A glutamate on a helix of the target, a bacterial dinitrogenase iron-molybdenum cofactor biosynthesis domain-containing protein, gave the binding site its most distinctive feature: a negative charge beside a patch of isoleucine, valine and alanine bordered by asparagines.

The target sequence was: MKIFIAGKGKSLNEMVDDRFARCGYFVTYDTEKRDIVSFEENPYKEGTGGVGVKVANYIINNGFEAAIGPEPGPNSANILKEAGIKVYVFHGHIQDAVESFLKENEK

The starting design, a helical minibinder of 70 residues, was: GPLPPGYDRILYELLPEFSPEEQERILRIADFLGRFVARGEIPVEELTRALANLMVAFARARRRRRRRRQ

Backbone model:
Amino acid sequence: MKIFIAGKGKSLNEMVDDRFARCGYFVTYDTEKRDIVSFEENPYKEGTGGVGVKVANYIINNGFEAAIGPEPGPNSANILKEAGIKVYVFHGHIQDAVESFLKENEK
Amino acid sequence: GPLPPGYDRILYELLPEFSPEEQERILRIADFLGRFVARGEIPVEELTRALANLMVAFARARRRRRRRRQ
């Protein structure tokens, strides 16, 4: 499964961002590969309208089944909730966020 | 605001294949995103794409559930 991570930078040593929709990087983690498969600079981070909607749509359109980040804003949260995409709120390094997610979701 | 061409056809033809709960969620997202389209904050293509991908995601989840119940 693919997991979206709202990252501050393009390395596992970087932090999960403190802003969800205006994060620095869209990070893709693949649980089957057990690896981060991409870091993409967020094209919407400096947008003037609908940023939360656009990022939530990106998540849906790219087939992510869950997201990791800070608490999302209300527009992102509403869309992701209705799409059945759970947001795991995490503060810390991206590597630790992945480890925490796997522990919580591996039974 | 105006819905994209074929949007109502997608909902009319495909929506009945989903559970009542899934239908309600799809319609709530369509209504919510429609307000952003009407305000010019997102393009209508983004609404259409999001709904199509959401329906695909629900259909995939349903198939996985059926295979586990075999």

All structures and binding outcomes described here came from computation, and none was measured.

The glutamate was target Glu82. From the binder's second helix, Arg28 formed a salt bridge with it, Arg25 hydrogen-bonded to its backbone and Ile29 rested against it. Binder Phe32, Leu33 and Phe36 continued this face across target Ile79, Asn75 and Val53. A loop then led into the binder's third helix, which lay along target Ile60, Asn61 and Ala83. This design served as the initial running best.

The first variant, Glu41→Leu + Ile42→Gln + Ala50→Tyr, was a far poorer predicted binder. In the binder's loop, Ile42 had rested against target Val53 and Lys54, while Glu41 only grazed the target, as did Ala50 in the third helix. The variant could not be placed reliably on the target. A polar glutamine may have weakened the loop's nonpolar contact, or tyrosine may have lacked room, but the swaps could not be judged separately.

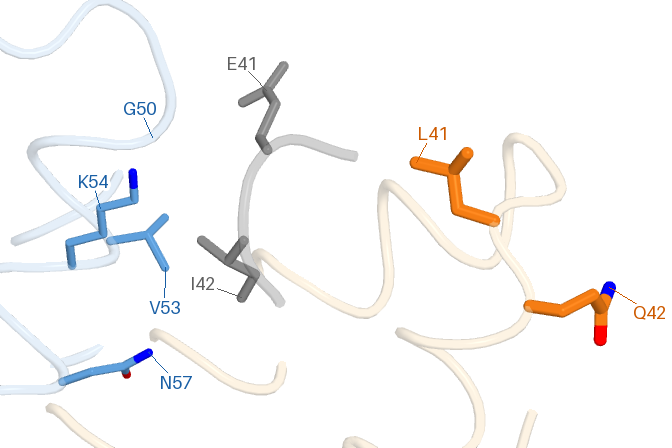
Ile42→Gln and Glu41→Leu are laid onto the earlier pose, with old side chains in gray, new ones in orange, and target Gly50, Val53, Lys54 and Asn57 in blue. Dashes in these pictures mark polar contacts in a single prediction; the description keeps to bonds found in a majority of the models.

Arg28→Gln alone gave a poorer predicted binder. The arginine had both lain against target Glu82 and paired with its charge, and with glutamine no dependable pose emerged. Glutamine can form hydrogen bonds but is shorter and neutral, so the loss of the salt bridge was a likely cause.

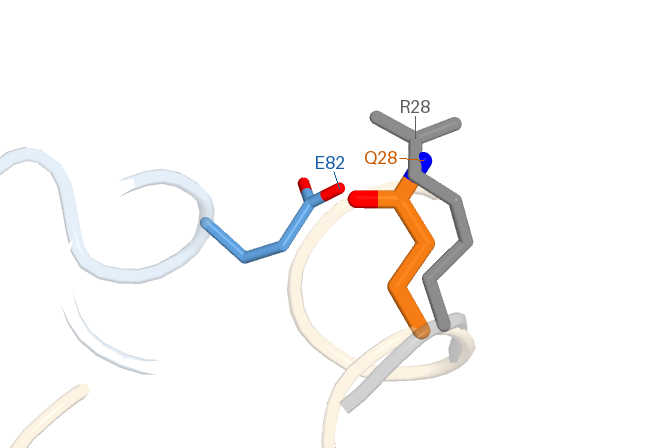
Arg28→Gln is overlaid on the earlier pose beside target Glu82.

With Arg25→Leu + Phe36→Glu + Asn53→Ser, the design became a much poorer predicted binder. Binder Arg25 had hydrogen-bonded to the backbone of target Glu82, Phe36 had covered target Val53 and Asn75, and Asn53 had hydrogen-bonded to target Asn61. The new contacts were uncertain. Each swap carried a plausible cost: leucine's side chain cannot donate a hydrogen bond, glutamate brings charge toward a valine, and serine has less reach than asparagine.

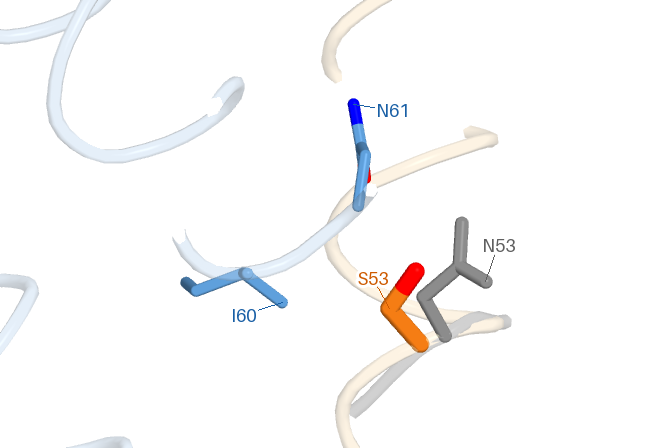
Asn53→Ser appears on the earlier pose with target Ile60 and Asn61.

Phe58→Leu made a poorer predicted binder. From the third helix, the phenylalanine had leaned on target Ala83, whereas the leucine variant had no well-defined placement. Both side chains are nonpolar, which suggested that the ring's size or shape mattered in reaching so small a partner.

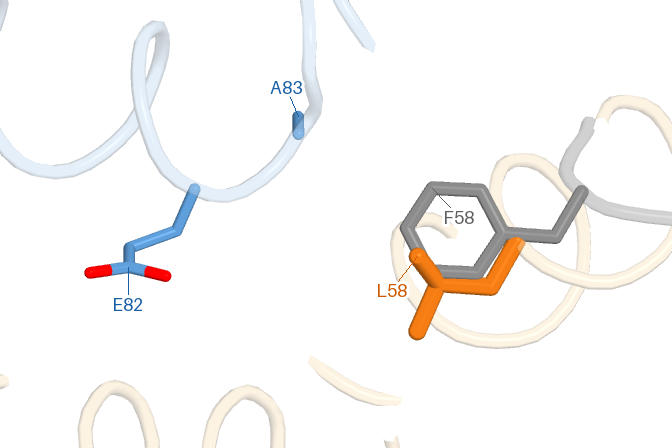
Phe58→Leu is shown with target Glu82 and Ala83.

The variant Phe36→His + Ile42→Glu + Leu54→Phe was a far poorer predicted binder than the running best. Binder Phe36 and Ile42 had shared target Val53, and binder Leu54 had touched target Ala83. More polar neighbours for the valine or crowding at the alanine could have been responsible, but there was no trustworthy pose to distinguish them.

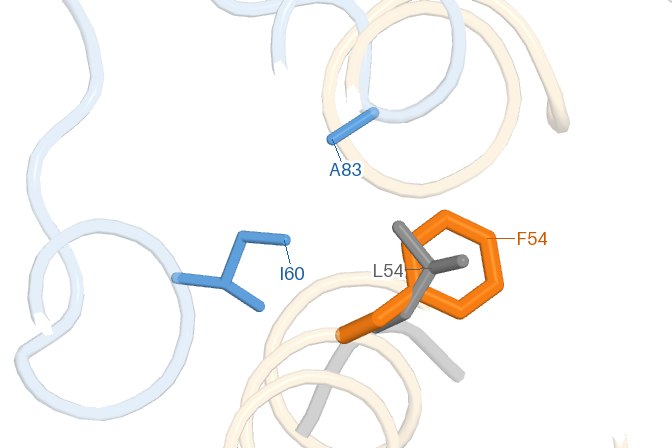
Leu54→Phe is superimposed on the earlier pose near target Ile60 and Ala83.

Arg25→Ile + Arg49→Lys + Leu54→Tyr produced a much poorer predicted binder, with no settled position on the target. It removed the side chain that bonded to the backbone of target Glu82, shortened the one lying against target Asn61, and enlarged the one at target Ala83. Even lysine, which keeps arginine's charge, lacks its flat end group, so any of the three might have contributed.

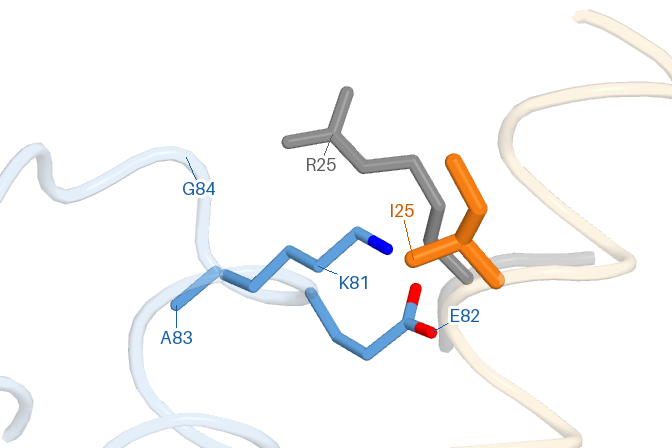
Arg25→Ile is drawn on the earlier pose with target Lys81, Glu82, Ala83 and Gly84.

Combining Arg25→Ala + Phe36→Ile + Leu54→Glu also gave a far poorer predicted binder. Alanine could not keep the hydrogen bond to target Glu82, isoleucine reshaped the surface facing target Val53 and Asn75, and glutamate put a charge where leucine had met target Ala83. Burying an unpaired charge is generally costly, although with three swaps and an unresolved pose this was only one possible explanation.

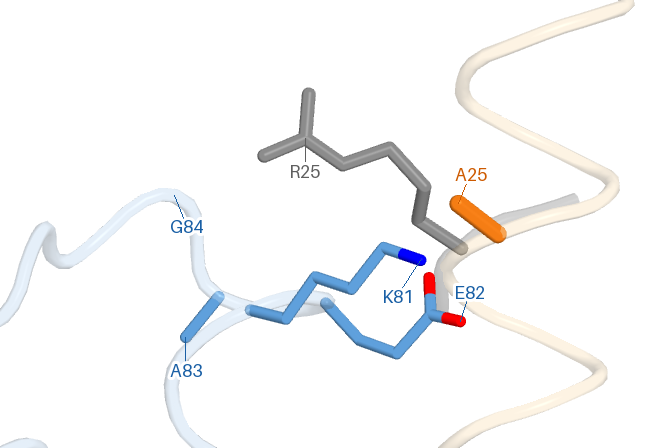
Arg25→Ala is laid onto the earlier pose alongside target Lys81, Glu82, Ala83 and Gly84.

On its own, Leu54→Tyr yielded a poorer predicted binder. Leucine's contact with target Ala83 gave way to an uncertain arrangement, perhaps because the long, polar-tipped ring did not fit. The setback was smaller than when this swap came with changes at binder Arg25 and Arg49, suggesting that one or both of those had added harm.

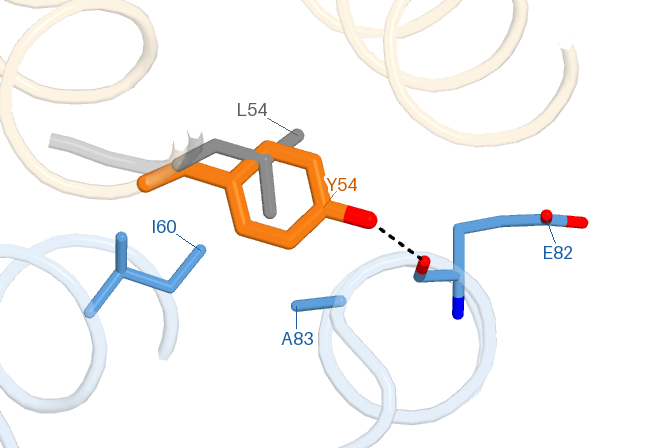
Leu54→Tyr is shown among target Ile60, Glu82 and Ala83.

Glu46→Asp was a better predicted binder and became the running best. The glutamate, in the binder's third helix, had only brushed target Lys54 and Asn57. Aspartate formed a salt bridge with that lysine, and its backbone hydrogen-bonded to the asparagine. Elsewhere, binder Phe32 gained contact with target Asn78, and binder Asn53 gained a hydrogen bond to the backbone of target Asn57. Holding the same charge on a side chain one carbon shorter apparently suited the local geometry.

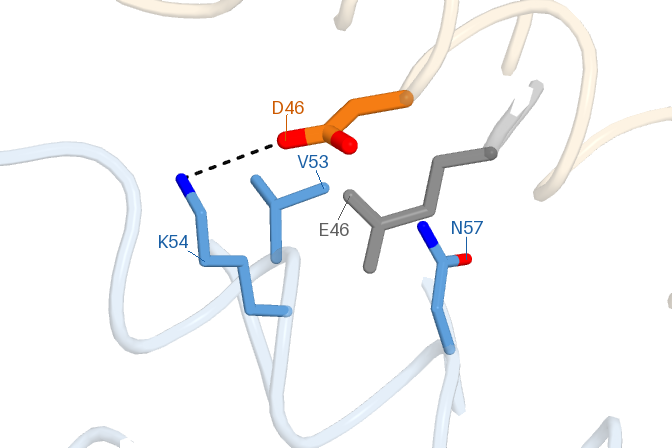
Glu46→Asp is shown with target Val53, Lys54 and Asn57.

Built on the Asp46 design, Arg28→Ile + Ile42→Leu + Arg49→Lys was a far poorer predicted binder. In the running best, the three original residues had met target Glu82, Val53 and Asn57, respectively, but the variant found no convincing pose. Loss of the Arg28 salt bridge was a reasonable suspect, given the earlier glutamine result, though the other swaps could not be cleared.

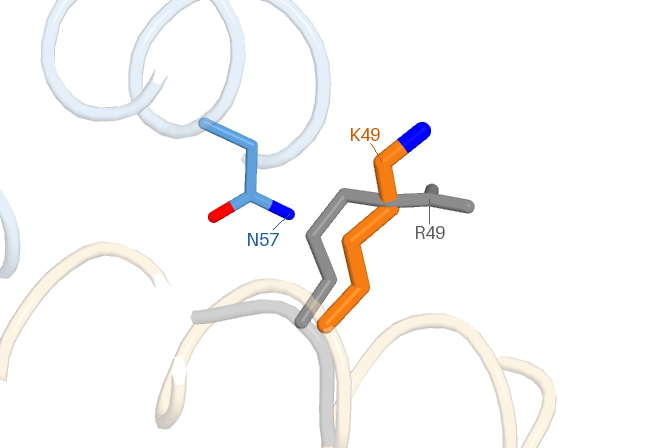
Arg49→Lys is overlaid on the earlier pose next to target Asn57.

The single swap Leu54→Ser made a much poorer predicted binder. Leucine had been nestled against target Glu82 and Ala83, and with serine the binder's placement became unreliable. Serine probably supplied too little nonpolar surface. Together with the tyrosine result, this pointed to a position suited to a medium-sized hydrophobic side chain.

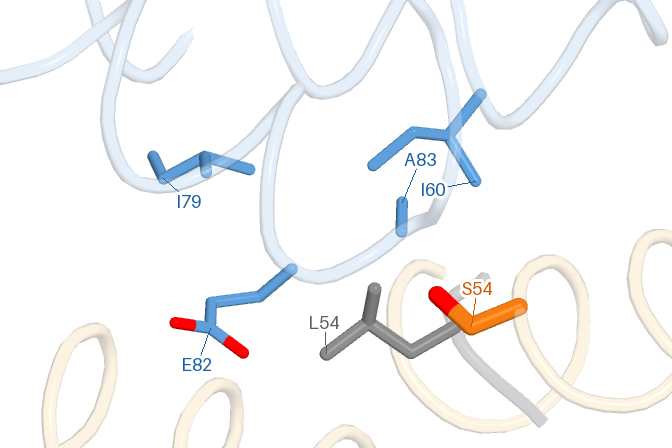
Leu54→Ser appears with target Ile60, Ile79, Glu82 and Ala83.

Arg28→Gln + Ile42→His + Arg60→Asn resulted in a far poorer predicted binder, whose contacts could not be established. It gave up the charge that paired with target Glu82 and the isoleucine that touched target Val53. Binder Arg60 had merely skimmed the target from Ile60 to Gly63. Arg28→Gln alone had cost less, so the companions may have added damage, although that comparison spanned different parent designs.

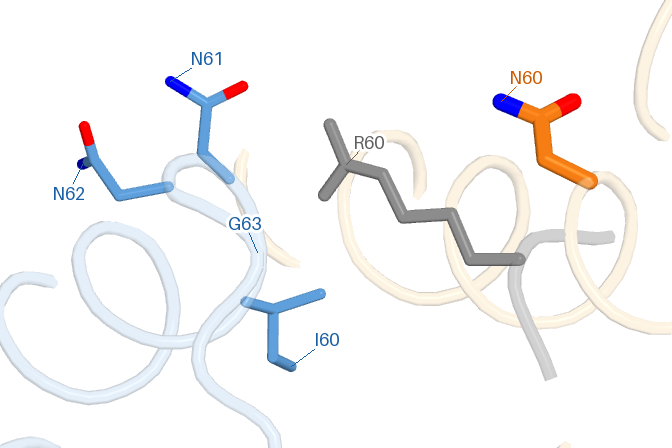
Arg60→Asn is placed on the earlier pose near target Ile60, Asn61, Asn62 and Gly63.

Leu33→Phe gave a poorer predicted binder. In the second helix, leucine had touched target Ile79, while the ring reached target Val53, Asn57 and Ile60 as well. The pose shifted, however. Binder Ile29 left target Ile79 and gained Ala83, binder Phe32 traded target Asn75 and Asn78 for Ile79, and binder Phe36 met target Gly50. Wider contact at one position may have come at the expense of its neighbours' fit.

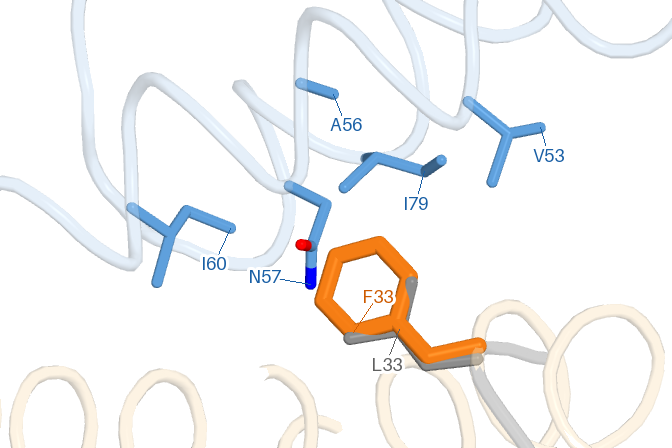
Leu33→Phe is shown with the old binder laid onto the new pose, among target Val53, Ala56, Asn57, Ile60 and Ile79.

The variant carrying Arg25→Pro + Phe32→Leu + Leu33→Tyr was a much poorer predicted binder. These second-helix residues had engaged target Glu82, the Asn75 and Asn78 pair, and Ile79, respectively, and no clear pose survived their replacement. Proline lacks arginine's hydrogen-bonding groups and can distort a helix, but the smaller residue at 32 or the larger one at 33 could also have mattered.

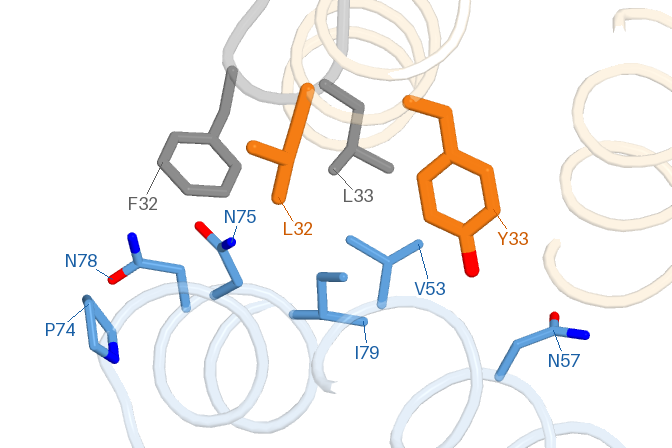
Leu33→Tyr and Phe32→Leu are drawn with target Val53, Asn57, Pro74, Asn75, Asn78 and Ile79.

Phe36→Ala produced a better predicted binder and joined Asp46 in the running best. The second-helix ring had rested on target Asn75, whereas alanine made no lasting contact with the target. The only gain was binder Asp46 settling against target Lys54, so the contacts did not fully explain the result. Removing bulk may have let the rest of the interface seat more comfortably. The ring was evidently dispensable here, which the earlier triple swaps at this position could not reveal.

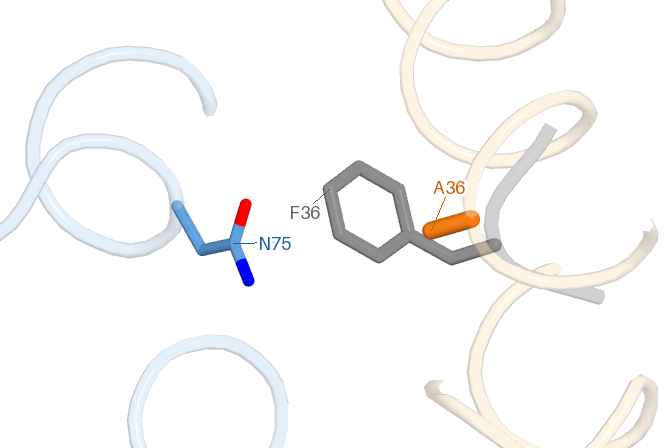
Phe36→Ala is shown beside target Asn75.

With Ile29→Val + Leu33→Phe + Ile42→Leu, the design was a better predicted binder again, and all three swaps were carried forward. Binder Ile29 had touched target Asn78, Ile79 and Glu82, of which valine kept only Glu82. Binder Phe33 extended leucine's contact with target Ile79 to Val53, Asn57 and Ile60, and loop residue 42 moved from target Val53 to Asn57.

As the pose shifted, binder Arg28, Phe32 and Glu41 gained packing against target Glu82, Ile79 and Gly49, respectively. Binder Arg25 lost a salt bridge it had acquired with target Glu82, binder Phe32 left target Asn75, and binder Asp46 no longer pressed on target Lys54. Leu33→Phe had been unfavorable alone, so its value seemed to depend on its surroundings. Smaller neighbours at 29 and 36 may have made room for the new pose, but no single swap could be credited.

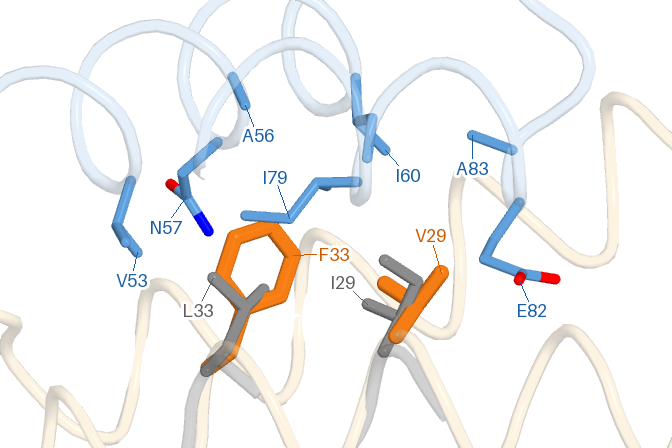
Leu33→Phe and Ile29→Val are shown with the old binder laid onto the new pose, near target Val53, Ala56, Asn57, Ile60, Ile79, Glu82 and Ala83.

Phe32→Ile made a far poorer predicted binder. The ring had lain across target Asn78 and Ile79. Isoleucine kept Ile79 but exchanged Asn78 for target Val53, while binder Leu42 gained contact with target Lys54. These modest changes did not account for so large a drop. A flat ring may have covered this target helix better than a short, branched side chain, which is also less favorable within the binder's own helix.

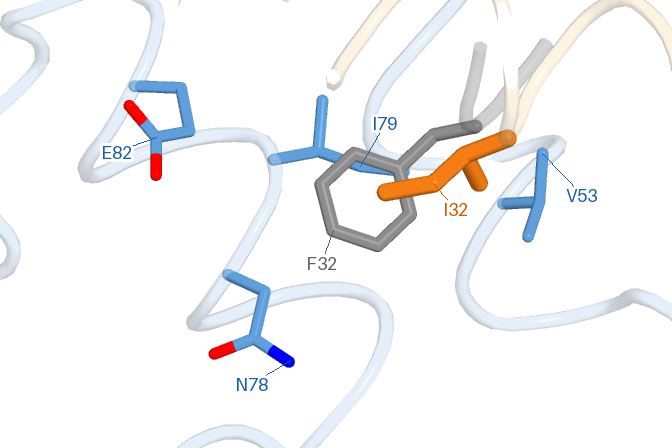
Phe32→Ile appears with target Val53, Asn78, Ile79 and Glu82.

The best design overall carried Ile29→Val + Leu33→Phe + Phe36→Ala + Ile42→Leu + Glu46→Asp. It was a far better predicted binder than the starting design, and its interface was modelled with confidence.

Its sequence was: GPLPPGYDRILYELLPEFSPEEQERILRVADFFGRAVARGELPVEDLTRALANLMVAFARARRRRRRRRQ

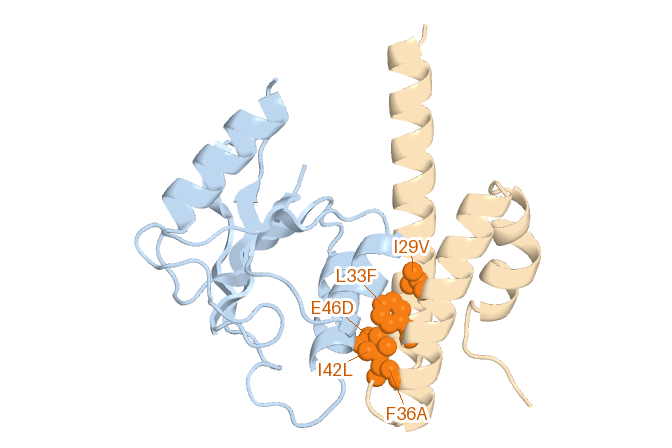
The whole final complex is shown with the target in pale blue, the binder in pale orange, and side chains that differ from the start as orange spheres.

For this target, the predictions favored a nonpolar centre flanked by polar contacts. At target Glu82, they favored binder Arg28 for its salt bridge. Binder Arg25 bonded to the same residue's backbone, and binder Arg49 and Asn53 engaged target Asn61, though none of these three was changed alone. Near target Lys54 and Asn57, aspartate was preferred to glutamate at binder position 46, where the backbone hydrogen bond persisted in the best design but the salt bridge did not.

In the centre, the predictions favored phenylalanine at binder position 32 over target Asn78 and Ile79, with leucine at 54 and phenylalanine at 58 against target Ala83. Phenylalanine at 33 spanned target Val53, Asn57, Ile60 and Ile79, but was favored only in the company of binder Val29, Ala36 and Leu42. The predictions argued against removing the charge at 28, replacing the rings at 32 or 58 with branched side chains, putting serine or tyrosine at 54, and keeping a bulky ring at 36. Polar residues at 42 also looked best avoided, although that evidence came only from combined swaps.